Student: The target is the divalent-cation tolerance protein CutA from Tsuneonella: MSLGAPALIWTPVDTAENARNLAISIVGSGLAACANVIGPIESHFVWKGAMQRSEEYGVLIKLDARTLDAAVAMVEELHVYDVPVVIGWRADSAPPATLAFLAYGLD

The starting binder is a nanobody, numbered sequentially along its chain: QVQLVESGGGLVQAGGSLRLSCAASGYTSSIMLVGWFRQAPGKEREGVAAMFSRRGTTLYADSVKGRFTISRDKGKNTVYLQMDSLKPEDTATYYCAAQPYNNIGGDFEHWGQGTQVTVSS

The predicted pose of the binder on its target:
């Protein structure tokens, strides 16, 4: 039948408050079923040739794959960074109850 | 507060091209997303393409990918839908619509009047 496939989006952001606001917005949009705020996290990256270290907060978004591209675009649009990292992917497996939860409201 | 006006519809033979325009006026800074929708007689309205305001990120329905391109002018107050390789099944009234930042998850709040596209075989 019509159960979708599971998908995820990961994006870090600078503060817990901004992470919470992003999570609220993407779930409120109807494009995602839920989102977790994870943090603080320690981020390591190269910027303008130099190694950087910062404290960030991750947003892990769980959704039906049918809305994945739209959700990634909306997360990027709403993100506070000028150049955010927003990565989405389809998951390979989830139990039926999880699939039903992720697909809720998507007829 | 926000007004949208479509133009550019017409009659074209299969395989041809048309370019639709959506001119926005009023409180355009409130617009998060501009979308193109279409509705054929007896069918439900369906989304065709959309563009996010801040970064210009685009989304397309599977049925039009590779054939339709959404774009905008430098002023960002006019959004275009370039329609190439048109098919008879693309025949519909085309509408532009806008969704504001303050209504994420709601219906598209602002709609144009529509412009007819007819593709003859």
């Amino acid at each position: 039948m019509s159960l979708g496939a599971p998908a995820l989006i990961w994006t870090p952001v600078d503060t817990a408050e901004n992470a919470r606001n992003l999570a609220i917005s993407i779930v409120g949009s109807g494009l995602a079923a839920c989102a977790n705020v994870i943090g603080p996290i320690e981020s390591h990256f190269v910027w303008k040739g130099a190694m950087q270290r910062s404290e960030e907060y991750g947003v892990l978004i769980k959704l039906d794959a049918r809305t994945l591209d739209a959700a990634v675009a909306m997360v990027e649009e709403l993100h506070v960074y000028d150049v955010p990292v927003v990565i989405g992917w389809r998951a390979d497996s989830a139990p039926p109850a999880t699939l039903a939860f992720l697909a809720y409201g998507l007829d | 507060q926000v007004q949208l006006v479509e133009s550019g519809g017409g009659l074209v033979q299969a395989g041809g091209s048309l370019r639709l325009s959506c001119a926005a006026s009023g409180y355009t800074s409130s617009i998060m997303l501009v979308g193109w929708f279409r509705q054929a007689p007896g069918k439900e309205r369906e989304g065709v393409a959309a563009m996010f305001s801040r970064r210009g990120t685009t989304l397309y329905a599977d049925s039009v990918k590779g054939r339709f391109t959404i774009s905008r002018d430098k002023g960002k107050n006019t959004v275009y839908l370039q329609m190439d390789s048109l098919k008879p099944e693309d025949t519909a009234t085309y509408y532009c619509a806008a969704q504001p930042y303050n209504n994420i998850g709601g219906d598209f709040e602002h709609w144009g009047q529509g412009t007819q596209v007819t593709v003859s075989s």

How does it sit?

Tutor: Mostly against a target helix carrying D69, A70, A73, M74, E76, E77 and L78, and the loop after it, H79 to P84. The binder's CDR2 supplies F52, R54, R55, T57 and L59. M32 in CDR1 rests on target M74, while Y101 and I104 in CDR3 meet target L78. All structures and binding effects here are a prediction model's plausible guesses, not measurements.

Student: What does the first candidate, F52Y/R54I, do?

Tutor: Binder F52 lies against target A73, M74 and E77. Binder R54 forms a salt bridge with target D82 and hydrogen bonds to the backbone of E77, H79 and Y81. The candidate is predicted to bind far worse, with no reliable pose. Isoleucine cannot make arginine's polar side-chain contacts, a plausible cause, though the two changes are not separated.

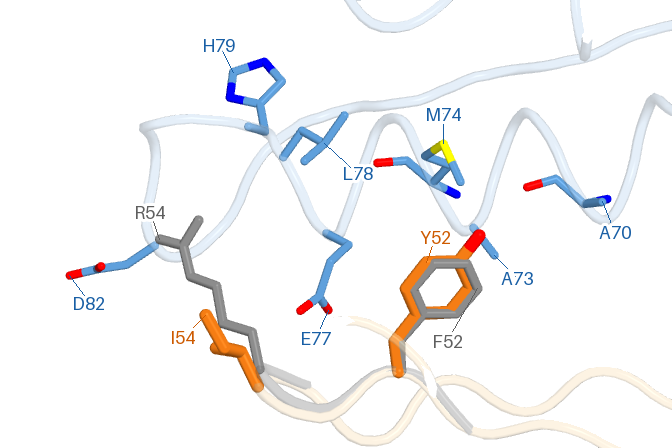
F52Y/R54I overlaid on the earlier pose near target M74, E77 and D82, with old side chains gray, new ones orange and target residues blue. Only one of the repeated predictions is pictured each time, with dashes for its possible hydrogen bonds; the text counts only contacts that most of the models share.

Student: And L59A?

Tutor: The leucine covers target D69, A70 and A73. Predicted affinity falls sharply, and the model cannot place the binder with confidence. Target alanines offer little bulk, so the binder probably needs a longer side chain to reach them.

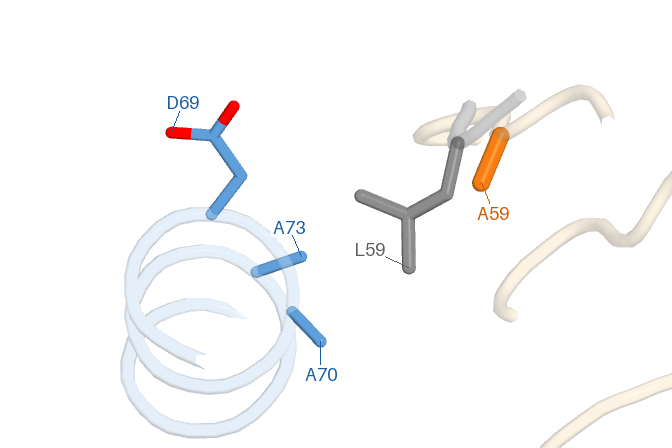
L59A beside target D69, A70 and A73.

Student: How about R55G/T57P?

Tutor: R55 hydrogen bonds to the target backbone at E76, Y81 and D82 and leans on E76 and P84; T57 hydrogen bonds to E76. The pair badly underperforms in silico, leaving no dependable pose. Both polar side chains are gone, and glycine or proline may also reshape CDR2.

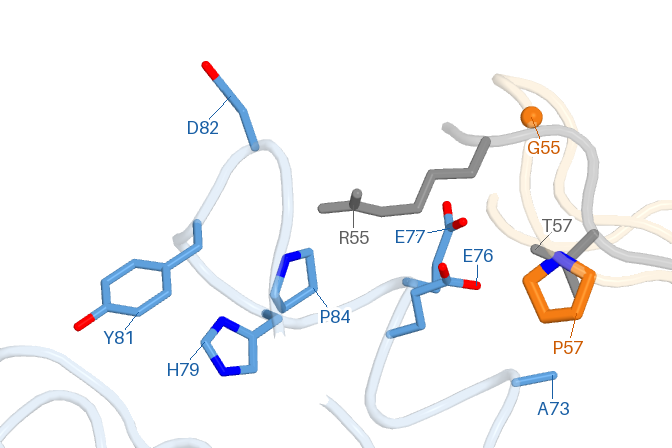
R55G/T57P overlaid on the earlier pose near target E76, Y81 and D82.

Student: What happens with Y101H?

Tutor: The tyrosine hydrogen bonds to target E77 and nestles against E77 and L78. This change is predicted to impair binding. H101 holds no lasting contact, presumably because it is too short, and small shifts follow in CDR2's hydrogen bonds.

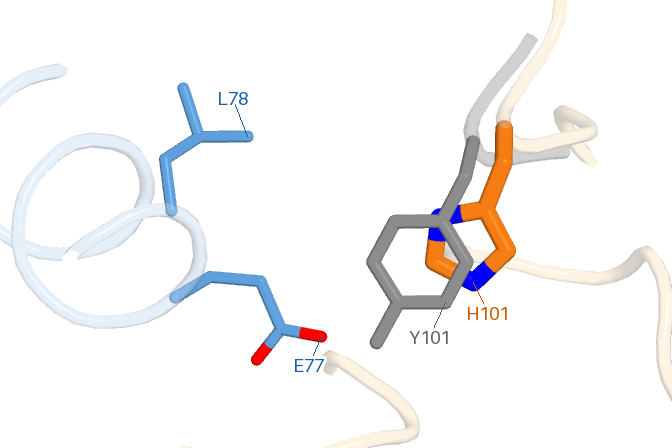
Y101H beside target E77 and L78.

Student: What about R55Y?

Tutor: It replaces the arginine that bonds to the backbone of target E76, Y81 and D82. Predicted affinity drops steeply, and no convincing pose emerges. A rigid, neutral ring is probably a poor substitute for a flexible, positive hydrogen-bond donor among backbone carbonyls and acidic residues.

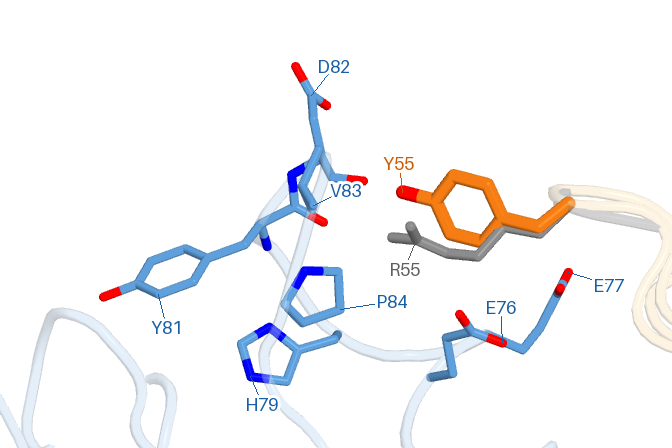
R55Y overlaid on the earlier pose near target E76, Y81 and D82.

Student: And R55K/I104H?

Tutor: Alongside that same arginine, this changes I104, which sits against target S29 and L78. The candidate outperforms the start in silico and becomes the running best. K55 bonds to target E76 and E77 but not Y81 or D82, and H104 only grazes G28. Binder G105 gains a backbone hydrogen bond with target G28, while R54 loses its bond to Y81. A better-seated CDR3 may explain the gain, but neither change is tested alone.

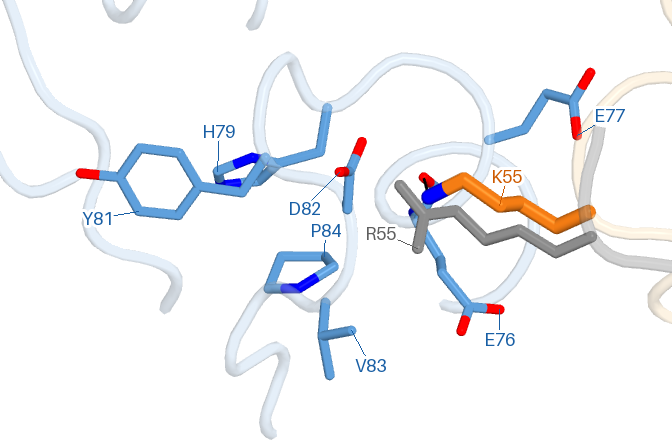
R55K beside target E76, E77, Y81 and D82.

Student: With those carried forward, what does F52Y/L59M do?

Tutor: F52 and L59 together cover the target helix at D69, A70, A73, M74 and E77. The pair is predicted to bind worse than the running best. Y52 keeps the same partners, but M59 only skims A70 and A73, and binder T57 comes off A73. Looser packing is the likelier cause, although the added hydroxyl could contribute.

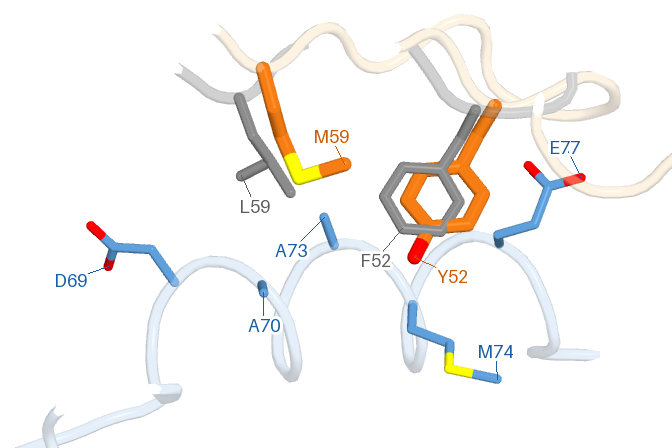
F52Y/L59M beside target A70, A73, M74 and E77.

Student: How does T57M fare?

Tutor: In the running best, T57 rests on target A73 and hydrogen bonds to E76. Methionine is predicted to impair binding severely, and the pose becomes uncertain. It lacks the hydroxyl and may be too long for the space.

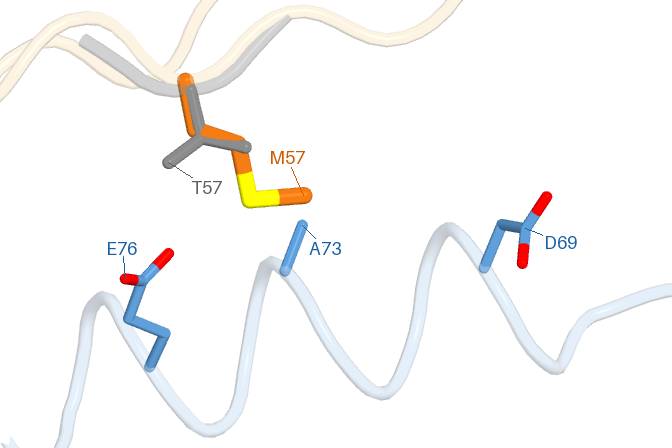
T57M overlaid on the earlier pose near target A73 and E76.

Student: And S53L/T57D?

Tutor: S53 only brushes target E77, while T57 meets A73 and E76. Predicted affinity falls a long way, with no trustworthy pose. Aspartate might be repelled by E76, or leucine might crowd the loop.

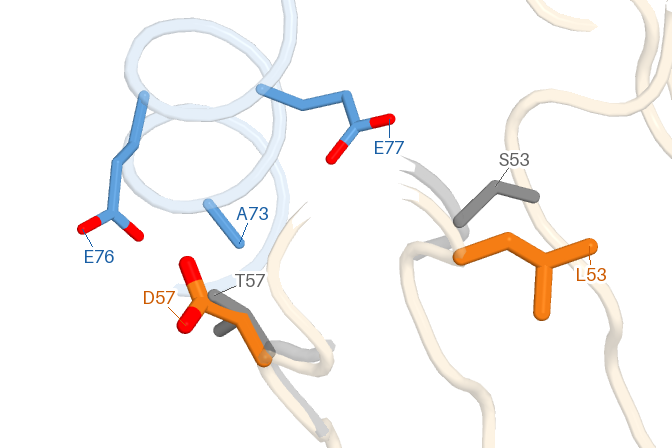
S53L/T57D overlaid on the earlier pose near target A73, E76 and E77.

Student: What about S53T/L59R?

Tutor: These replace the serine near target E77 and the leucine over D69, A70 and A73. The candidate underperforms heavily in silico and finds no settled pose. Although D69 is acidic, arginine may suit the alanine patch poorly; threonine's share is unknown.

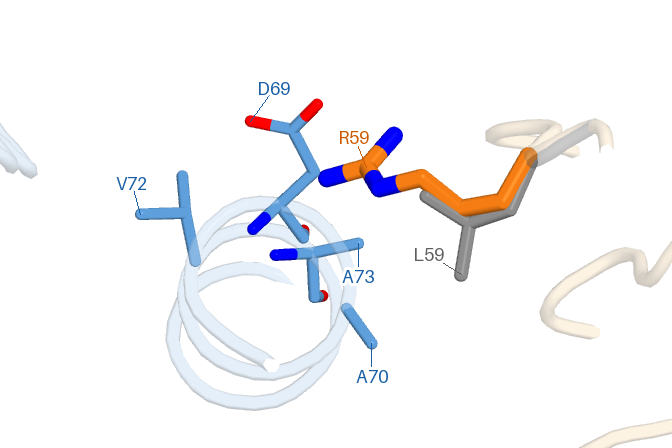
L59R overlaid on the earlier pose near target D69, A70 and A73.

Student: What does Y101W do?

Tutor: Y101 currently hydrogen bonds to target E77 and lies on L78. Tryptophan is predicted to bind much worse, without a credible pose. Taken with histidine, this suggests that tyrosine's shape and hydroxyl matter beyond simply having a ring.

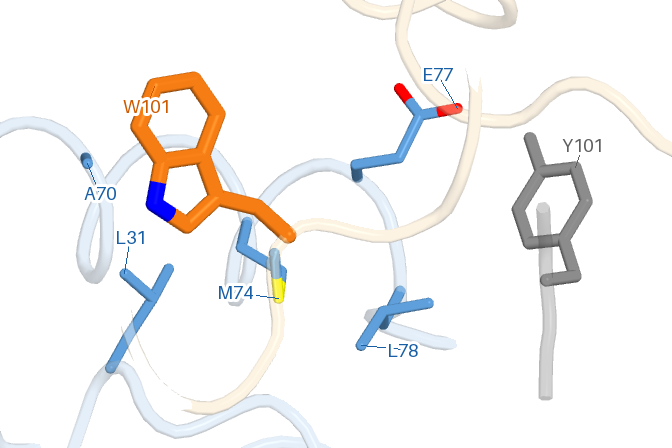
Y101W overlaid on the earlier pose near target M74, E77 and L78.

Student: And S53E/G106D?

Tutor: S53 lightly touches target E77, and G106 shares a backbone hydrogen bond with target S29. Predicted affinity falls greatly. E53 still grazes E77, while D106 has no persistent contact. Adding negative charge against an acidic surface may be the trouble.

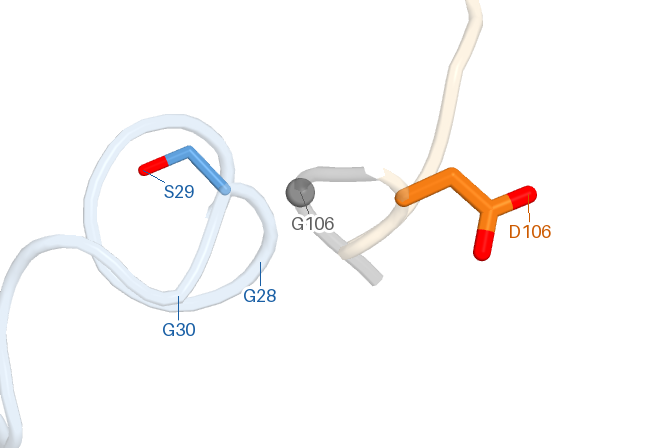
G106D beside target G28, S29 and G30.

Student: How about S53K/R54H?

Tutor: S53 sits at the edge of target E77, which R54 now both hydrogen bonds to and lies against. The pair is predicted to impair binding greatly, and the pose is unresolved. Lysine next door may be unable to replace what arginine does, or may itself not fit.

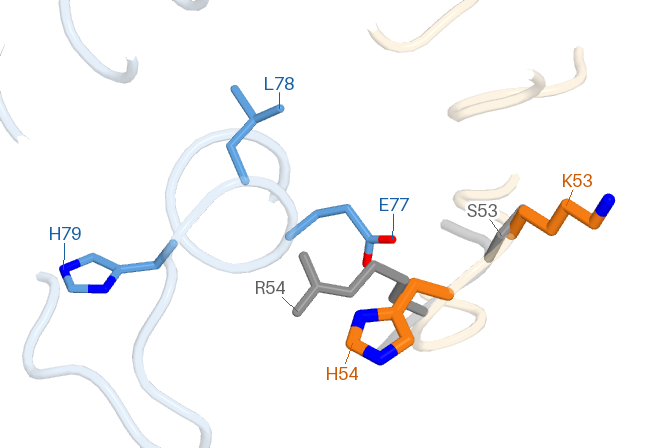
S53K/R54H beside target E77, L78 and H79.

Student: And R54Q/G106L?

Tutor: R54 holds target E77, and G106 bonds to the backbone of S29. This candidate underperforms by a wide margin in silico, with no reliable placement. Every replacement of R54 so far fares poorly, suggesting that arginine matters, but each comes with a second change.

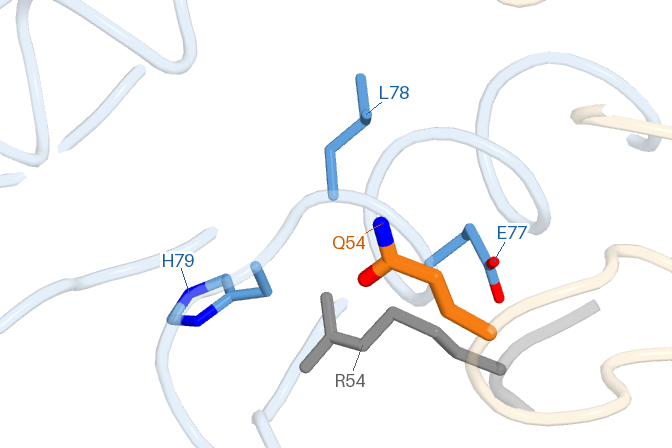
R54Q beside target E77, L78 and H79.

Student: What happens with L59R/G105A?

Tutor: L59 covers target D69, A70 and A73, and G105 has the backbone hydrogen bond to G28. The candidate is predicted to bind far worse, again without a firm pose. Recurring trouble casts suspicion on R59, though alanine could also disturb the turn in CDR3.

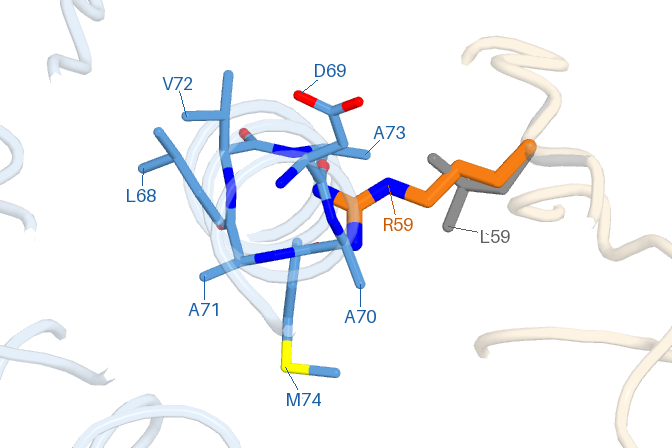
L59R overlaid on the earlier pose near target D69, A70 and A73.

Student: What about G106P?

Tutor: The glycine's backbone bonds to target S29. Predicted affinity is about unchanged, and the running best stays. P106 skims G28, S29 and G30, and binder K55 loses its bond to the backbone of E76. The S29 bond seems dispensable, or perhaps a stiffer loop compensates.

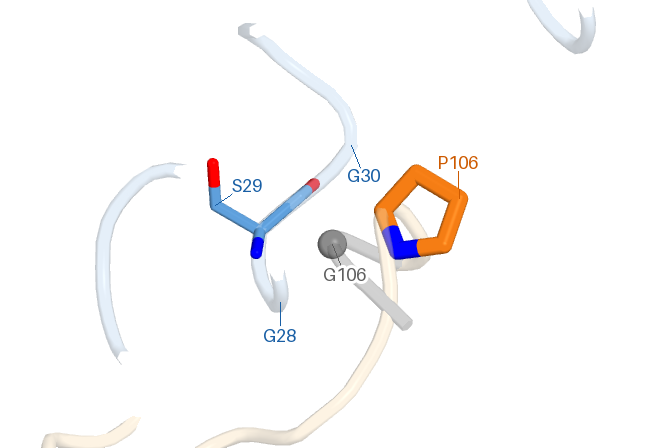
G106P beside target G28, S29 and G30.

Student: And K55R/G106P?

Tutor: K55 contacts target E76 and E77, and G106 bonds to S29. Predicted affinity rises, making this the running best. R55 hydrogen bonds to the backbone of E76, H79, Y81 and D82 and touches P84, while binder Y101 settles back onto E77. Since proline alone is neutral, arginine probably brings the gain: its broad guanidinium group can bridge more carbonyls than lysine's amine. That hints that I104H drove the earlier improvement.

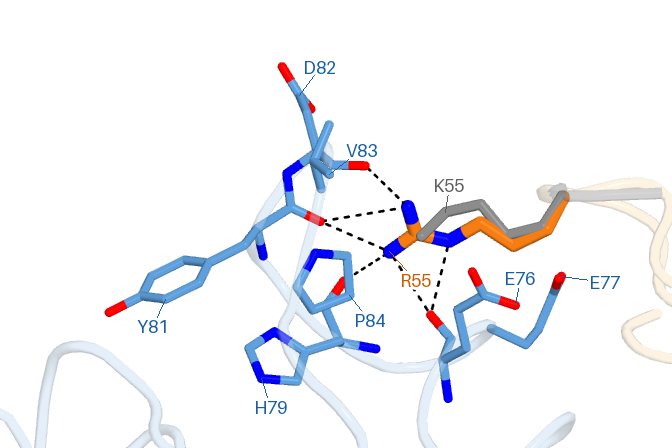
K55R beside target E76, H79, Y81 and D82.

Student: From there, what does Q99Y do?

Tutor: Q99, in CDR3, makes only slight contact with target M74. The change is predicted to improve binding and joins the running best. Y99 merely brushes S29, and binder L59 slips off A73, so the contacts do not explain the gain.

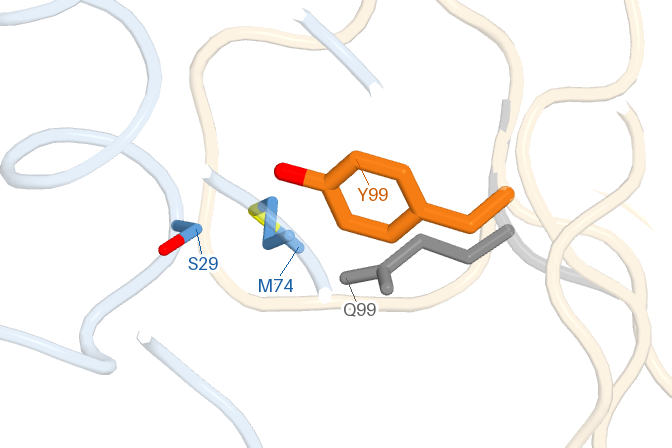
Q99Y near target S29 and M74.

Student: And H104S?

Tutor: H104 now rests on target I24. Serine performs about equally in silico, so histidine stays. S104 only grazes G28, suggesting that the I24 contact contributes little.

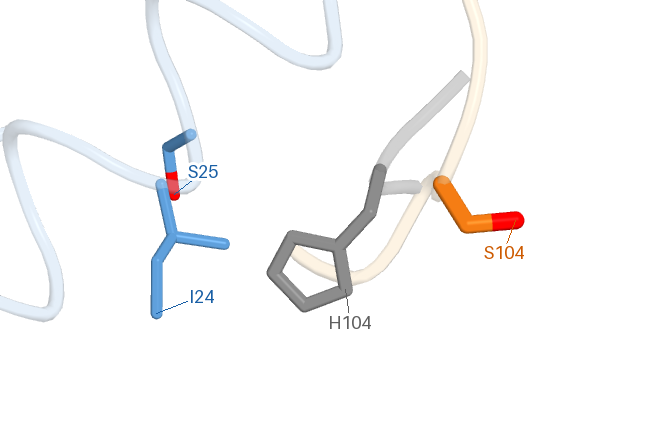
H104S near target I24 and S25.

Student: Which design is best overall?

Tutor: The one carrying Q99Y/I104H/G106P, with R55 restored. It has a confidently modelled interface and is predicted to bind far better than the start: QVQLVESGGGLVQAGGSLRLSCAASGYTSSIMLVGWFRQAPGKEREGVAAMFSRRGTTLYADSVKGRFTISRDKGKNTVYLQMDSLKPEDTATYYCAAYPYNNHGPDFEHWGQGTQVTVSS

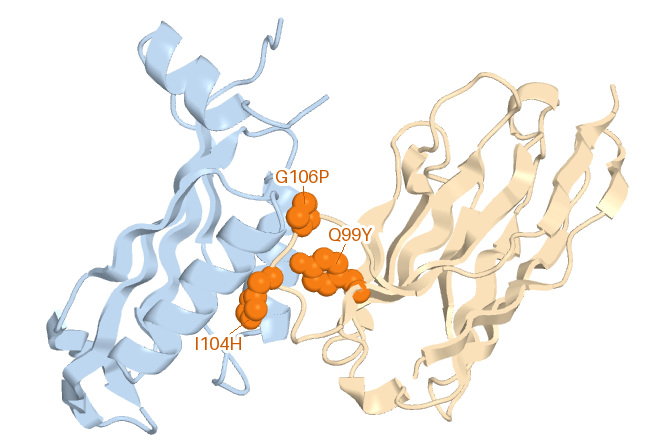
The final complex, with the target pale blue, the binder pale orange and side chains that differ from the start as orange spheres.

Student: So what does this target want from a binder?

Tutor: The predictions favor arginines at binder positions 54 and 55, donating hydrogen bonds to the target backbone between E76 and D82; the evidence is cleaner for 55. Target E77 is the hub, met by binder positions 52 to 55 and by Y101, where tyrosine is preferred to histidine or tryptophan. The helix face at A70, A73, M74 and L78 suits close, mostly nonpolar cover from binder M32, F52, a compact T57 and L59.

The room for change lies in CDR3 near target I24 to G30, with tyrosine at 99, histidine or serine at 104, and proline or glycine at 106. The predictions argue against shrinking L59, enlarging T57 or putting a ring at 55. More tentatively, since those changes come in pairs, they also disfavor replacing R54 or S53, placing a charge at 59, and adding acidic side chains against this already acidic surface.